# Reading a Mixed Surface: A Helical Minibinder Against a CdiI-Type Immunity Protein

The target is a CdiI immunity protein domain-containing protein from Calidithermus. Proteins of this family typically protect bacteria from toxins delivered by contact with neighboring cells. The binder is an 87-residue minibinder that meets the target through two helices.

Target sequence: MDKTEFPLFHSFVTTWFSEGMDFSELDSVADEMAHSVRQQTKKDFLREVELMLEARDWKTVGEFVKEHGRRRLSPERLEQMLLTIKKHLEIGIRNHENIFGLD

Starting binder sequence: PTLERLAGEKEYFDQNLQLFVDASEARIRRARARLEEMGRRYGEGSEEYRKAARKLAYLKGQLVNVTPYAKAEFDEFMREELEKLAQ

Backbone model:
Amino acid sequence: MDKTEFPLFHSFVTTWFSEGMDFSELDSVADEMAHSVRQQTKKDFLREVELMLEARDWKTVGEFVKEHGRRRLSPERLEQMLLTIKKHLEIGIRNHENIFGLD
Amino acid sequence: PTLERLAGEKEYFDQNLQLFVDASEARIRRARARLEEMGRRYGEGSEEYRKAARKLAYLKGQLVNVTPYAKAEFDEFMREELEKLAQ
């Protein structure tokens, strides 16, 4: 994994959910992120997350998070993190569409 | 897009950014209280105090870093859309 291929995931683990945030705060932080970025950014990030969930290469994702986010997460927690991000991106996309219509 | 839609998008963005700011400030208040407790309980030279201090510093950094980047991203979106309307 290279940060130029997954720039939005890189941004998330280095700013929104850096090593200083407890894992228990993931749900609220992902919700906040998903409503603080523009609609296209949400869609682009969802695409990154879906690629990682489909690949299920937890060793590669884990090394990326360790290198950039400075935390060590089990495969189970890596999957939980991606599913949580996906959930909130989908909600944010839907909320924007419900208010402003489809693009 | 219409000016009415863009005004609505700005209101929505401003409301959500304010929710983030409020949540971040609450996290900072809790982290500051935790730091004070660790100092009282274990001393300011303790690892418990240093860990709490790092948490507080991270939360302050997050608020300071995220808010202007989110605002800049939204301002660029708004500028692009307003240029389309001027054409």

The site poses a mixed chemical problem. Target Trp16, Met21, Ile99 and Phe100 offer greasy or aromatic surface, while Glu25 and Glu32 carry negative charge and Arg38 positive charge. Polar side chains and exposed loop backbone lie between them. A binder must therefore bury nonpolar surface and satisfy charges of both signs at once.

Each mutant below is compared with the incumbent, the best design so far. Both the structures and the effects on binding are computed by a prediction model, not measured, and real binding may differ.

## Thr2Ser

Looking at Thr2Ser, the predicted binding verdict is favorable, and the mutant becomes the incumbent. Residue 2 lies in the loop before the binder's first helix. Neither the old threonine nor the new serine has a steady contact with the target. The change trims one methyl group and keeps the hydroxyl, a small adjustment away from the interface. The contacts do not explain the gain.

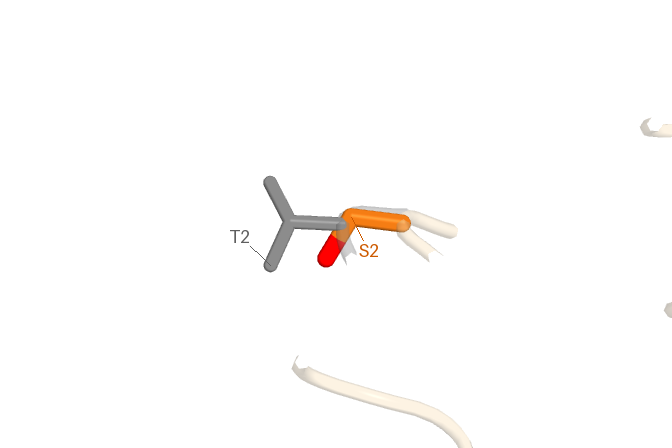
Close-up of Thr2Ser, with the old side chain in gray and the new one in orange; target residues would be blue, but none is close enough to be drawn. Here and below, any dashes link polar atoms that lie close in one sampled model; the discussion ignores those that don't recur across predictions.

## Gly8Ala + Ala23Pro

The binder with Gly8Ala + Ala23Pro is predicted to underperform the incumbent by a wide margin, so the incumbent stays. Both positions are in helix 1 and have only marginal contact with the target, Gly8 near Phe100 and Ala23 near Glu32. The mutant yields no reliable bound model, so its new contacts cannot be read. Proline is a poor fit within a helix because it cannot supply the usual backbone hydrogen bond, and that may contribute here. With the two changes made together, neither can be assigned the loss.

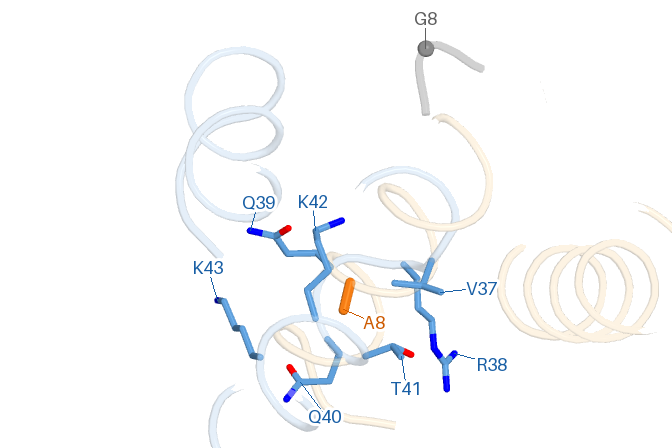
Close-up of Gly8Ala, laid onto the earlier design's pose, near target residues Val37, Arg38 and Thr41.

## Glu73His

Predicted affinity for the Glu73His mutant goes down sharply, and the incumbent is retained. Glu73 is in helix 2, where it hydrogen-bonds to target Thr41 and packs against it. With histidine, the model no longer settles on a trustworthy interface. Histidine can also form hydrogen bonds, but it lacks glutamate's negative charge. A plausible inference is that this charge matters at a position so close to target Arg38.

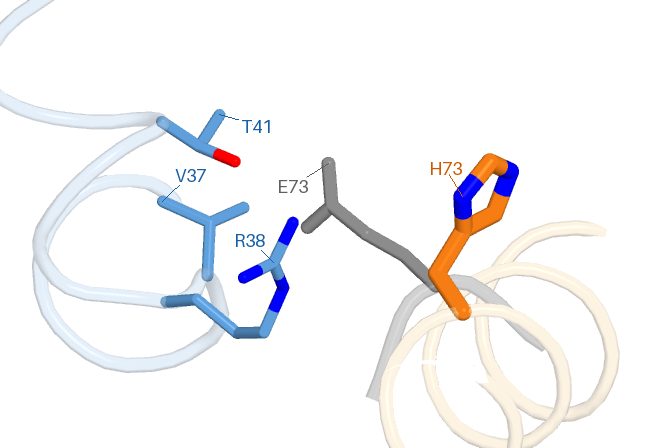
Close-up of Glu73His, with target residues Val37, Arg38 and Thr41.

## Glu73Gly

In silico, Glu73Gly should lower affinity for the target substantially, so this mutant is not carried forward. The same helix 2 position now has no side chain beyond a hydrogen. The contacts with target Thr41 disappear, leaving only a slight approach to Arg38. Elsewhere, binder Glu80 loses its salt bridge with Arg38. The likely reason for the decline is the loss of glutamate's charged, hydrogen-bonding group, which glycine cannot replace.

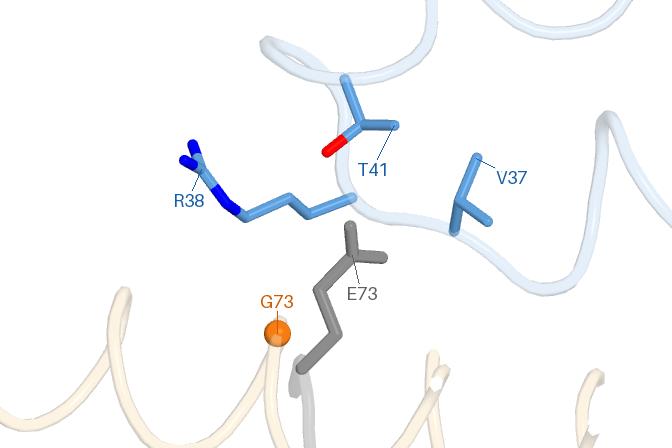
Close-up of Glu73Gly, with target residues Val37, Arg38 and Thr41.

## Arg5Trp + Arg27Trp

Binding verdict, Arg5Trp + Arg27Trp in the binder: much worsened, according to the prediction, and the incumbent remains in place. Both arginines are in helix 1. In the incumbent, Arg5 packs against target Phe100 and forms a salt bridge with Asp103. Arg27 forms salt bridges with Glu25 and Glu32 and a hydrogen bond to Ser28. The double mutant gives no dependable interface model. Tryptophan offers a large aromatic surface but no positive charge, so unpaired target acids are a reasonable explanation. The pair does not show which replacement does more harm.

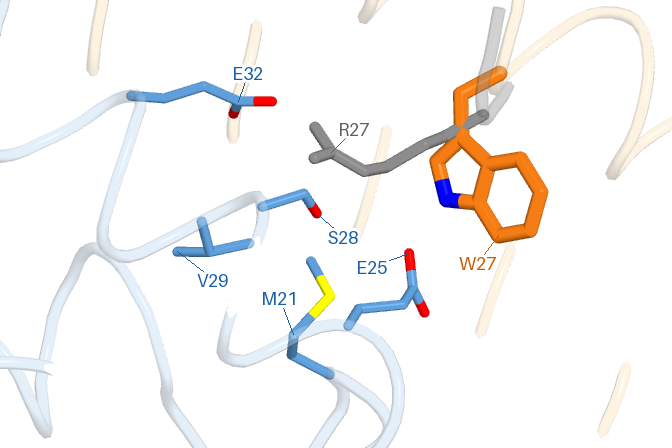
Close-up of Arg27Trp, laid onto the earlier design's pose, with target residues Met21, Glu25, Ser28 and Glu32.

## Val66Ala + Asp75Asn

In our computational screen, Val66Ala + Asp75Asn is predicted to leave binding about unchanged, and the incumbent is kept. Both positions are in helix 2. Val66 packs against target Thr15 and Trp16; the smaller alanine keeps only the Trp16 contact. Residue 75 has no steady target contact as either aspartate or asparagine. Around them, binder Phe13 gains packing on Ser36 and Ala70 on Trp16, while Tyr58 exchanges its contacts with Ser18 and Met21 for packing on Glu19. These gains may offset the losses, though the combined result cannot establish the effect of either change alone.

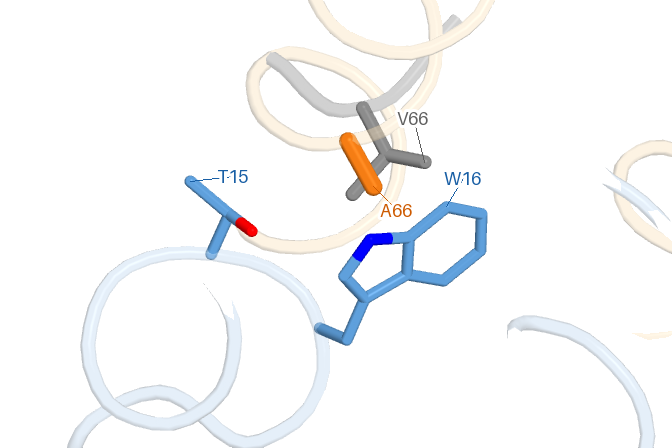
Close-up of Val66Ala, with target residues Thr15 and Trp16.

## Glu73Leu + Glu80Ser

Looking at Glu73Leu + Glu80Ser, the predicted binding verdict is strongly unfavorable, leaving the incumbent in place. These helix 2 positions face neighboring parts of the target: Glu73 contacts Thr41, and Glu80 forms a salt bridge with Arg38. Neither leucine nor serine makes a steady target contact. Binder Glu9 also loses its hydrogen bond to target His96. Removing two negative charges near a target arginine is a likely problem, but the separate contributions remain unresolved.

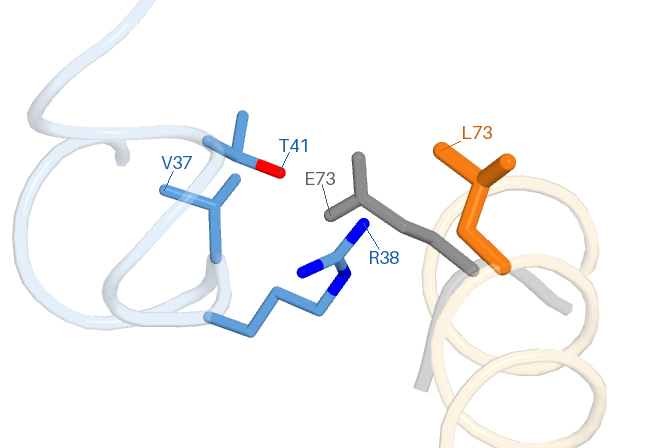
Close-up of Glu73Leu, with target residues Val37, Arg38 and Thr41.

## Phe20Ala + Met38Gln

The binder with Phe20Ala + Met38Gln is predicted to outbind the incumbent, and it takes over that role. Phe20, in helix 1, packs against target Trp16 and Glu32; alanine keeps only the Glu32 contact. Residue 38, also in helix 1, has no steady target contact before or after. Binder Phe13 gains packing on Ser36 and Leu59 on Met21, but Lys55 loses its salt bridge with Glu25 and Glu80 its salt bridge with Arg38. This mixed balance does not clearly explain the gain, which belongs to the pair.

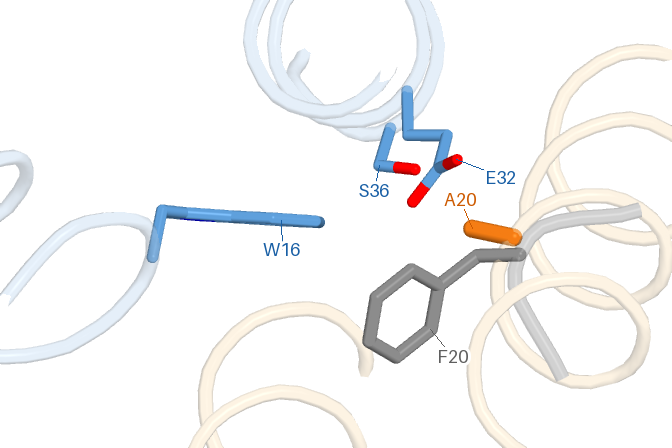
Close-up of Phe20Ala, with target residues Trp16, Glu32 and Ser36.

## Tyr12Phe

Predicted affinity for the Tyr12Phe mutant drops by a large amount, so the change is not kept. Tyr12 sits in helix 1 and packs against target His96, Ile99 and Phe100. Phenylalanine retains the aromatic ring and removes only the hydroxyl, yet the mutant has no reliable bound model. The loss of that polar group may matter, but the incumbent's listed contacts are all packing contacts. They do not explain why so small a change should cost so much.

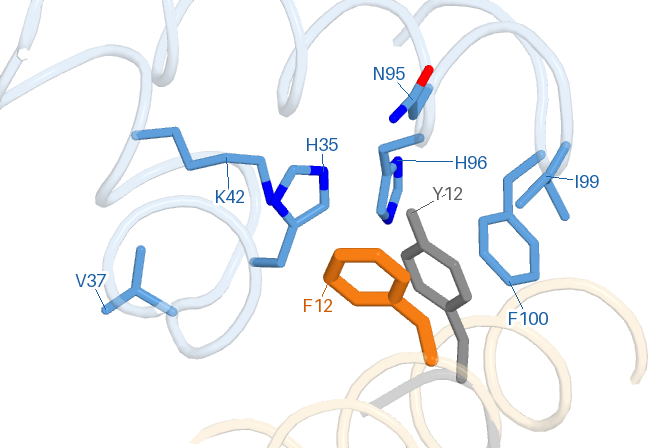
Close-up of Tyr12Phe, laid onto the earlier design's pose, with target residues His96, Ile99 and Phe100.

## Glu9Ile

In silico, Glu9Ile should lower affinity for the target by a wide margin, and the incumbent stands. Glu9 is in helix 1, where it hydrogen-bonds to target His96 and packs against Phe100. Isoleucine cannot make that side-chain hydrogen bond. In the mutant's model the binder adopts a different pose, with Ile9 against target Thr4 and Pro7 instead. The loss of a polar, charged group beside His96 is a plausible cause, although the shifted pose prevents a simple contact-by-contact comparison.

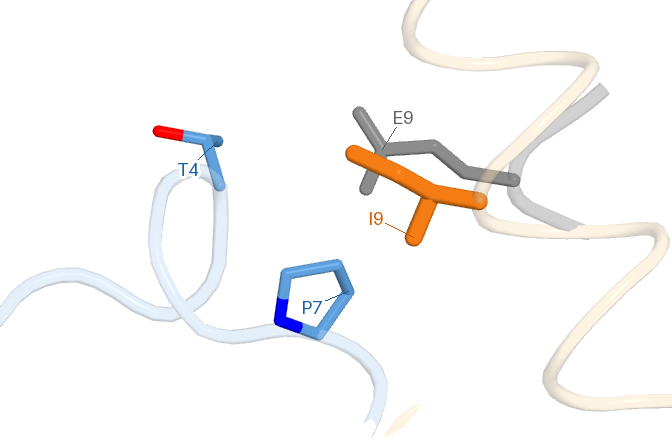
Close-up of Glu9Ile, with the old binder laid onto the new pose, near target residues Thr4 and Pro7.

## Gln62His

Binding verdict, Gln62His in the binder: improved, by prediction, and this mutant becomes the incumbent. Residue 62 is in helix 2. Glutamine's side chain hydrogen-bonds to the backbone of target Trp16; histidine keeps that bond and adds packing against Trp16 and Met21. Its aromatic ring likely suits this nonpolar patch while preserving the polar contact. Elsewhere, Tyr58 gains a hydrogen bond to the Met21 backbone, Glu73 packs on Val37, and the Glu80 salt bridge with Arg38 returns.

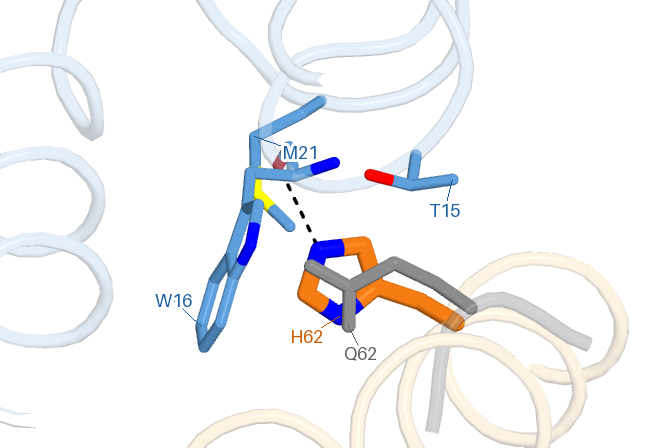
Close-up of Gln62His, with target residues Thr15, Trp16 and Met21.

## Phe77Tyr

In our computational screen, Phe77Tyr is predicted to leave binding about the same, so the incumbent is kept. Phe77 lies in helix 2 and packs against target Arg38. Tyrosine maintains that contact, and the shared aromatic ring probably explains the tolerance. The added hydroxyl brings no recorded new contact. Nearby, Glu73 loses its packing on Val37 and its hydrogen bond to the Arg38 backbone, without a clear predicted cost.

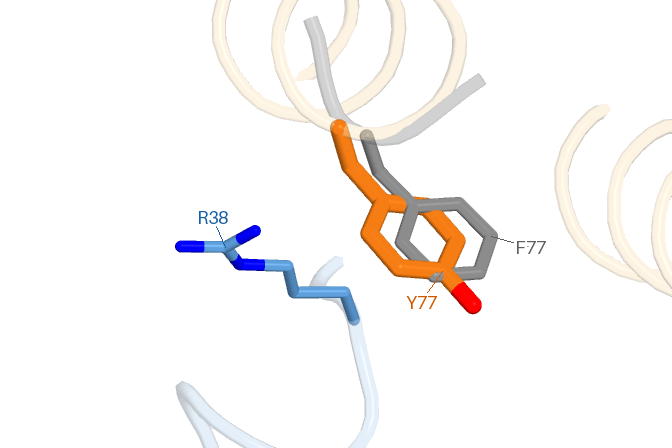
Close-up of Phe77Tyr, with target residue Arg38.

## Leu17Gln

Looking at Leu17Gln, the predicted binding verdict is neutral, and the incumbent does not change. Residue 17, in helix 1, has only a glancing contact with target Ser36, whether leucine or glutamine. That peripheral role fits its tolerance of a switch from nonpolar to polar. Other contacts rearrange: His62 and Thr67 gain hydrogen bonds to Glu32, and Leu19 packs on His35. Meanwhile, Ala20 loses its contact with Glu32, and Tyr58 loses hydrogen bonds to the backbones of Ser18 and Met21.

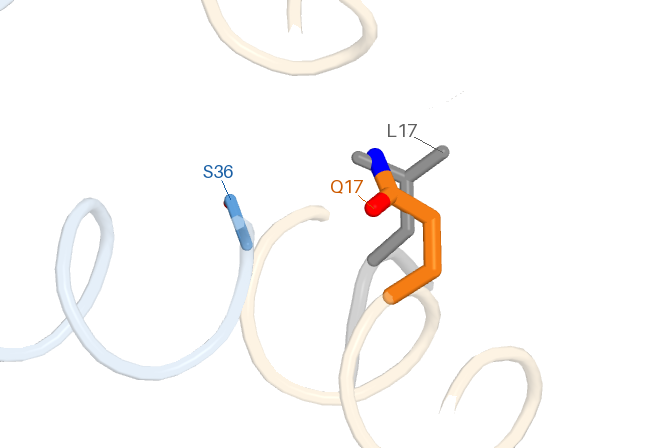
Close-up of Leu17Gln, with target residue Ser36.

## Ala20Thr + Arg30Lys

The binder with Ala20Thr + Arg30Lys is predicted to match the incumbent closely, so it does not replace it. Both residues are in helix 1. Ala20 packs on target Glu32; threonine keeps this contact, adds packing on Trp16 and hydrogen-bonds to Ser36. Arg30 forms a salt bridge with Glu25, whereas Lys30 has no steady target contact despite retaining positive charge. Arg27 also loses its Glu25 salt bridge, while Lys55 gains one there. Gains and losses may balance, but the two changes cannot be separated.

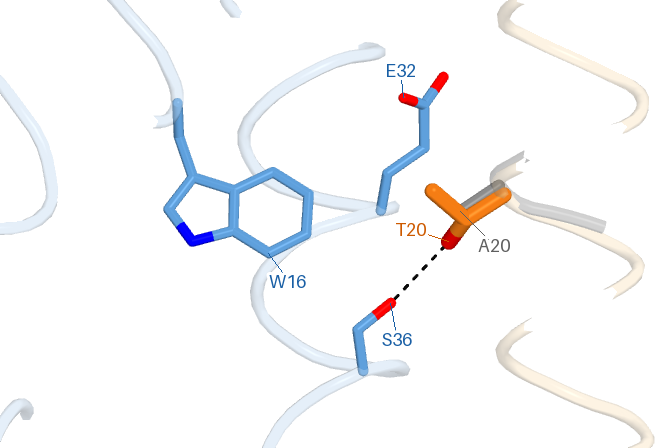
Close-up of Ala20Thr, with target residues Trp16, Glu32 and Ser36.

## Arg27Phe

Predicted affinity for the Arg27Phe mutant falls steeply, and the incumbent is retained. From helix 1, Arg27 packs on target Met21, forms salt bridges with Glu25 and Glu32, and hydrogen-bonds to Ser28. Phenylalanine packs only on Glu25 and Ser28. An uncharged ring cannot pair with the two acids, which is the likely reason for the loss. Lys55 gains a salt bridge with Glu25, but Arg30 loses its own, and His62 loses its hydrogen bond to the Trp16 backbone.

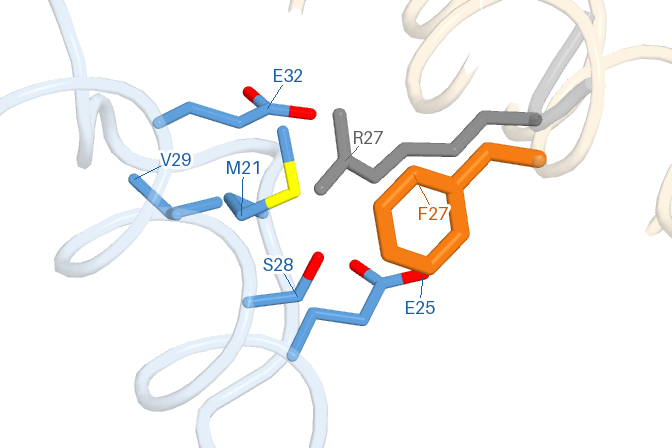
Close-up of Arg27Phe, with target residues Met21, Glu25, Ser28 and Glu32.

## Leu19Lys + Ala70Leu

In silico, Leu19Lys + Ala70Leu should raise affinity for the target, and the mutant becomes the incumbent. Residue 19, in helix 1, has no steady target contact before or after. Residue 70, in helix 2, changes from an alanine just touching target Ser36 to a leucine that packs against Trp16, Ser36 and Val37. The larger nonpolar side chain plausibly contributes by covering more surface, but the pair leaves its share of the gain unproven. Tyr58 loses a hydrogen bond to the Met21 backbone, and Glu73 loses packing on Thr41.

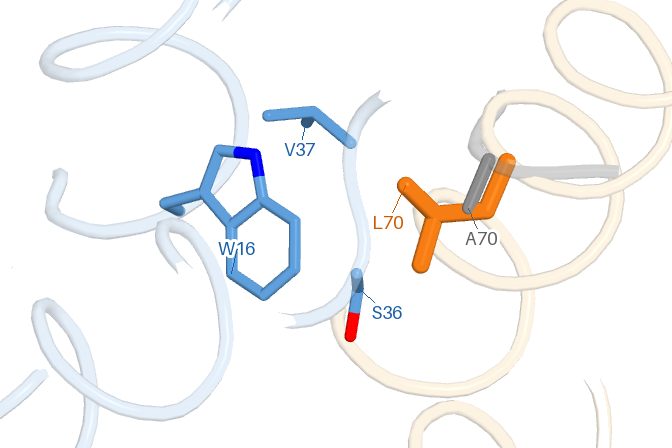
Close-up of Ala70Leu, with target residues Trp16, Ser36 and Val37.

## The best design

The Leu19Lys + Ala70Leu mutant is the best design overall. It also carries Thr2Ser, Phe20Ala, Met38Gln and Gln62His, and it is predicted to bind far better than the starting design.

Final binder sequence: PSLERLAGEKEYFDQNLQKAVDASEARIRRARARLEEQGRRYGEGSEEYRKAARKLAYLKGHLVNVTPYLKAEFDEFMREELEKLAQ

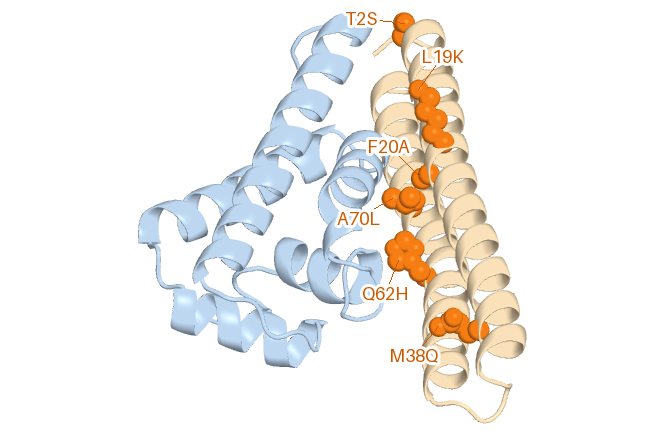
The whole final complex, with the target in pale blue, the binder in pale orange and the side chains that differ from the start shown as orange spheres.

## What this target wants from a binder

The predictions favor a helix 1 that brings charge and aromatic surface together. Position 27 should be arginine, facing target Glu25 and Glu32: phenylalanine alone is predicted to be very costly, and tryptophan also fails when paired with Arg5Trp. Arg5 is worth keeping for its contacts with Phe100 and Asp103, though its own importance is not isolated. Glutamate suits position 9 beside His96, and tyrosine suits position 12 against His96, Ile99 and Phe100. Even phenylalanine is a poor predicted substitute there, for reasons the contacts leave open.

On helix 2, position 73 calls for glutamate near Arg38 and Thr41. Histidine and glycine are each strongly disfavored, as is leucine when combined with Glu80Ser. Position 62 favors histidine, which joins a polar contact with the Trp16 backbone to packing on Trp16 and Met21. Leucine at position 70 appears useful against Trp16, Ser36 and Val37, but its benefit is known only alongside Leu19Lys.

Other positions give more freedom. An aromatic residue at 77 can be phenylalanine or tyrosine, and position 17 accepts leucine or glutamine. Position 20 does not need a large aromatic group: alanine is part of an improved pair, and threonine part of a neutral one. Alanine at 66 is likewise tolerated in combination with Asp75Asn.

The main thing to avoid is trading a charged contact for nonpolar bulk. Proline within helix 1 is also a risk, although its effect was not separated from Gly8Ala. The predictions favor adding nonpolar surface around Trp16 while preserving the charged and polar contacts that surround it.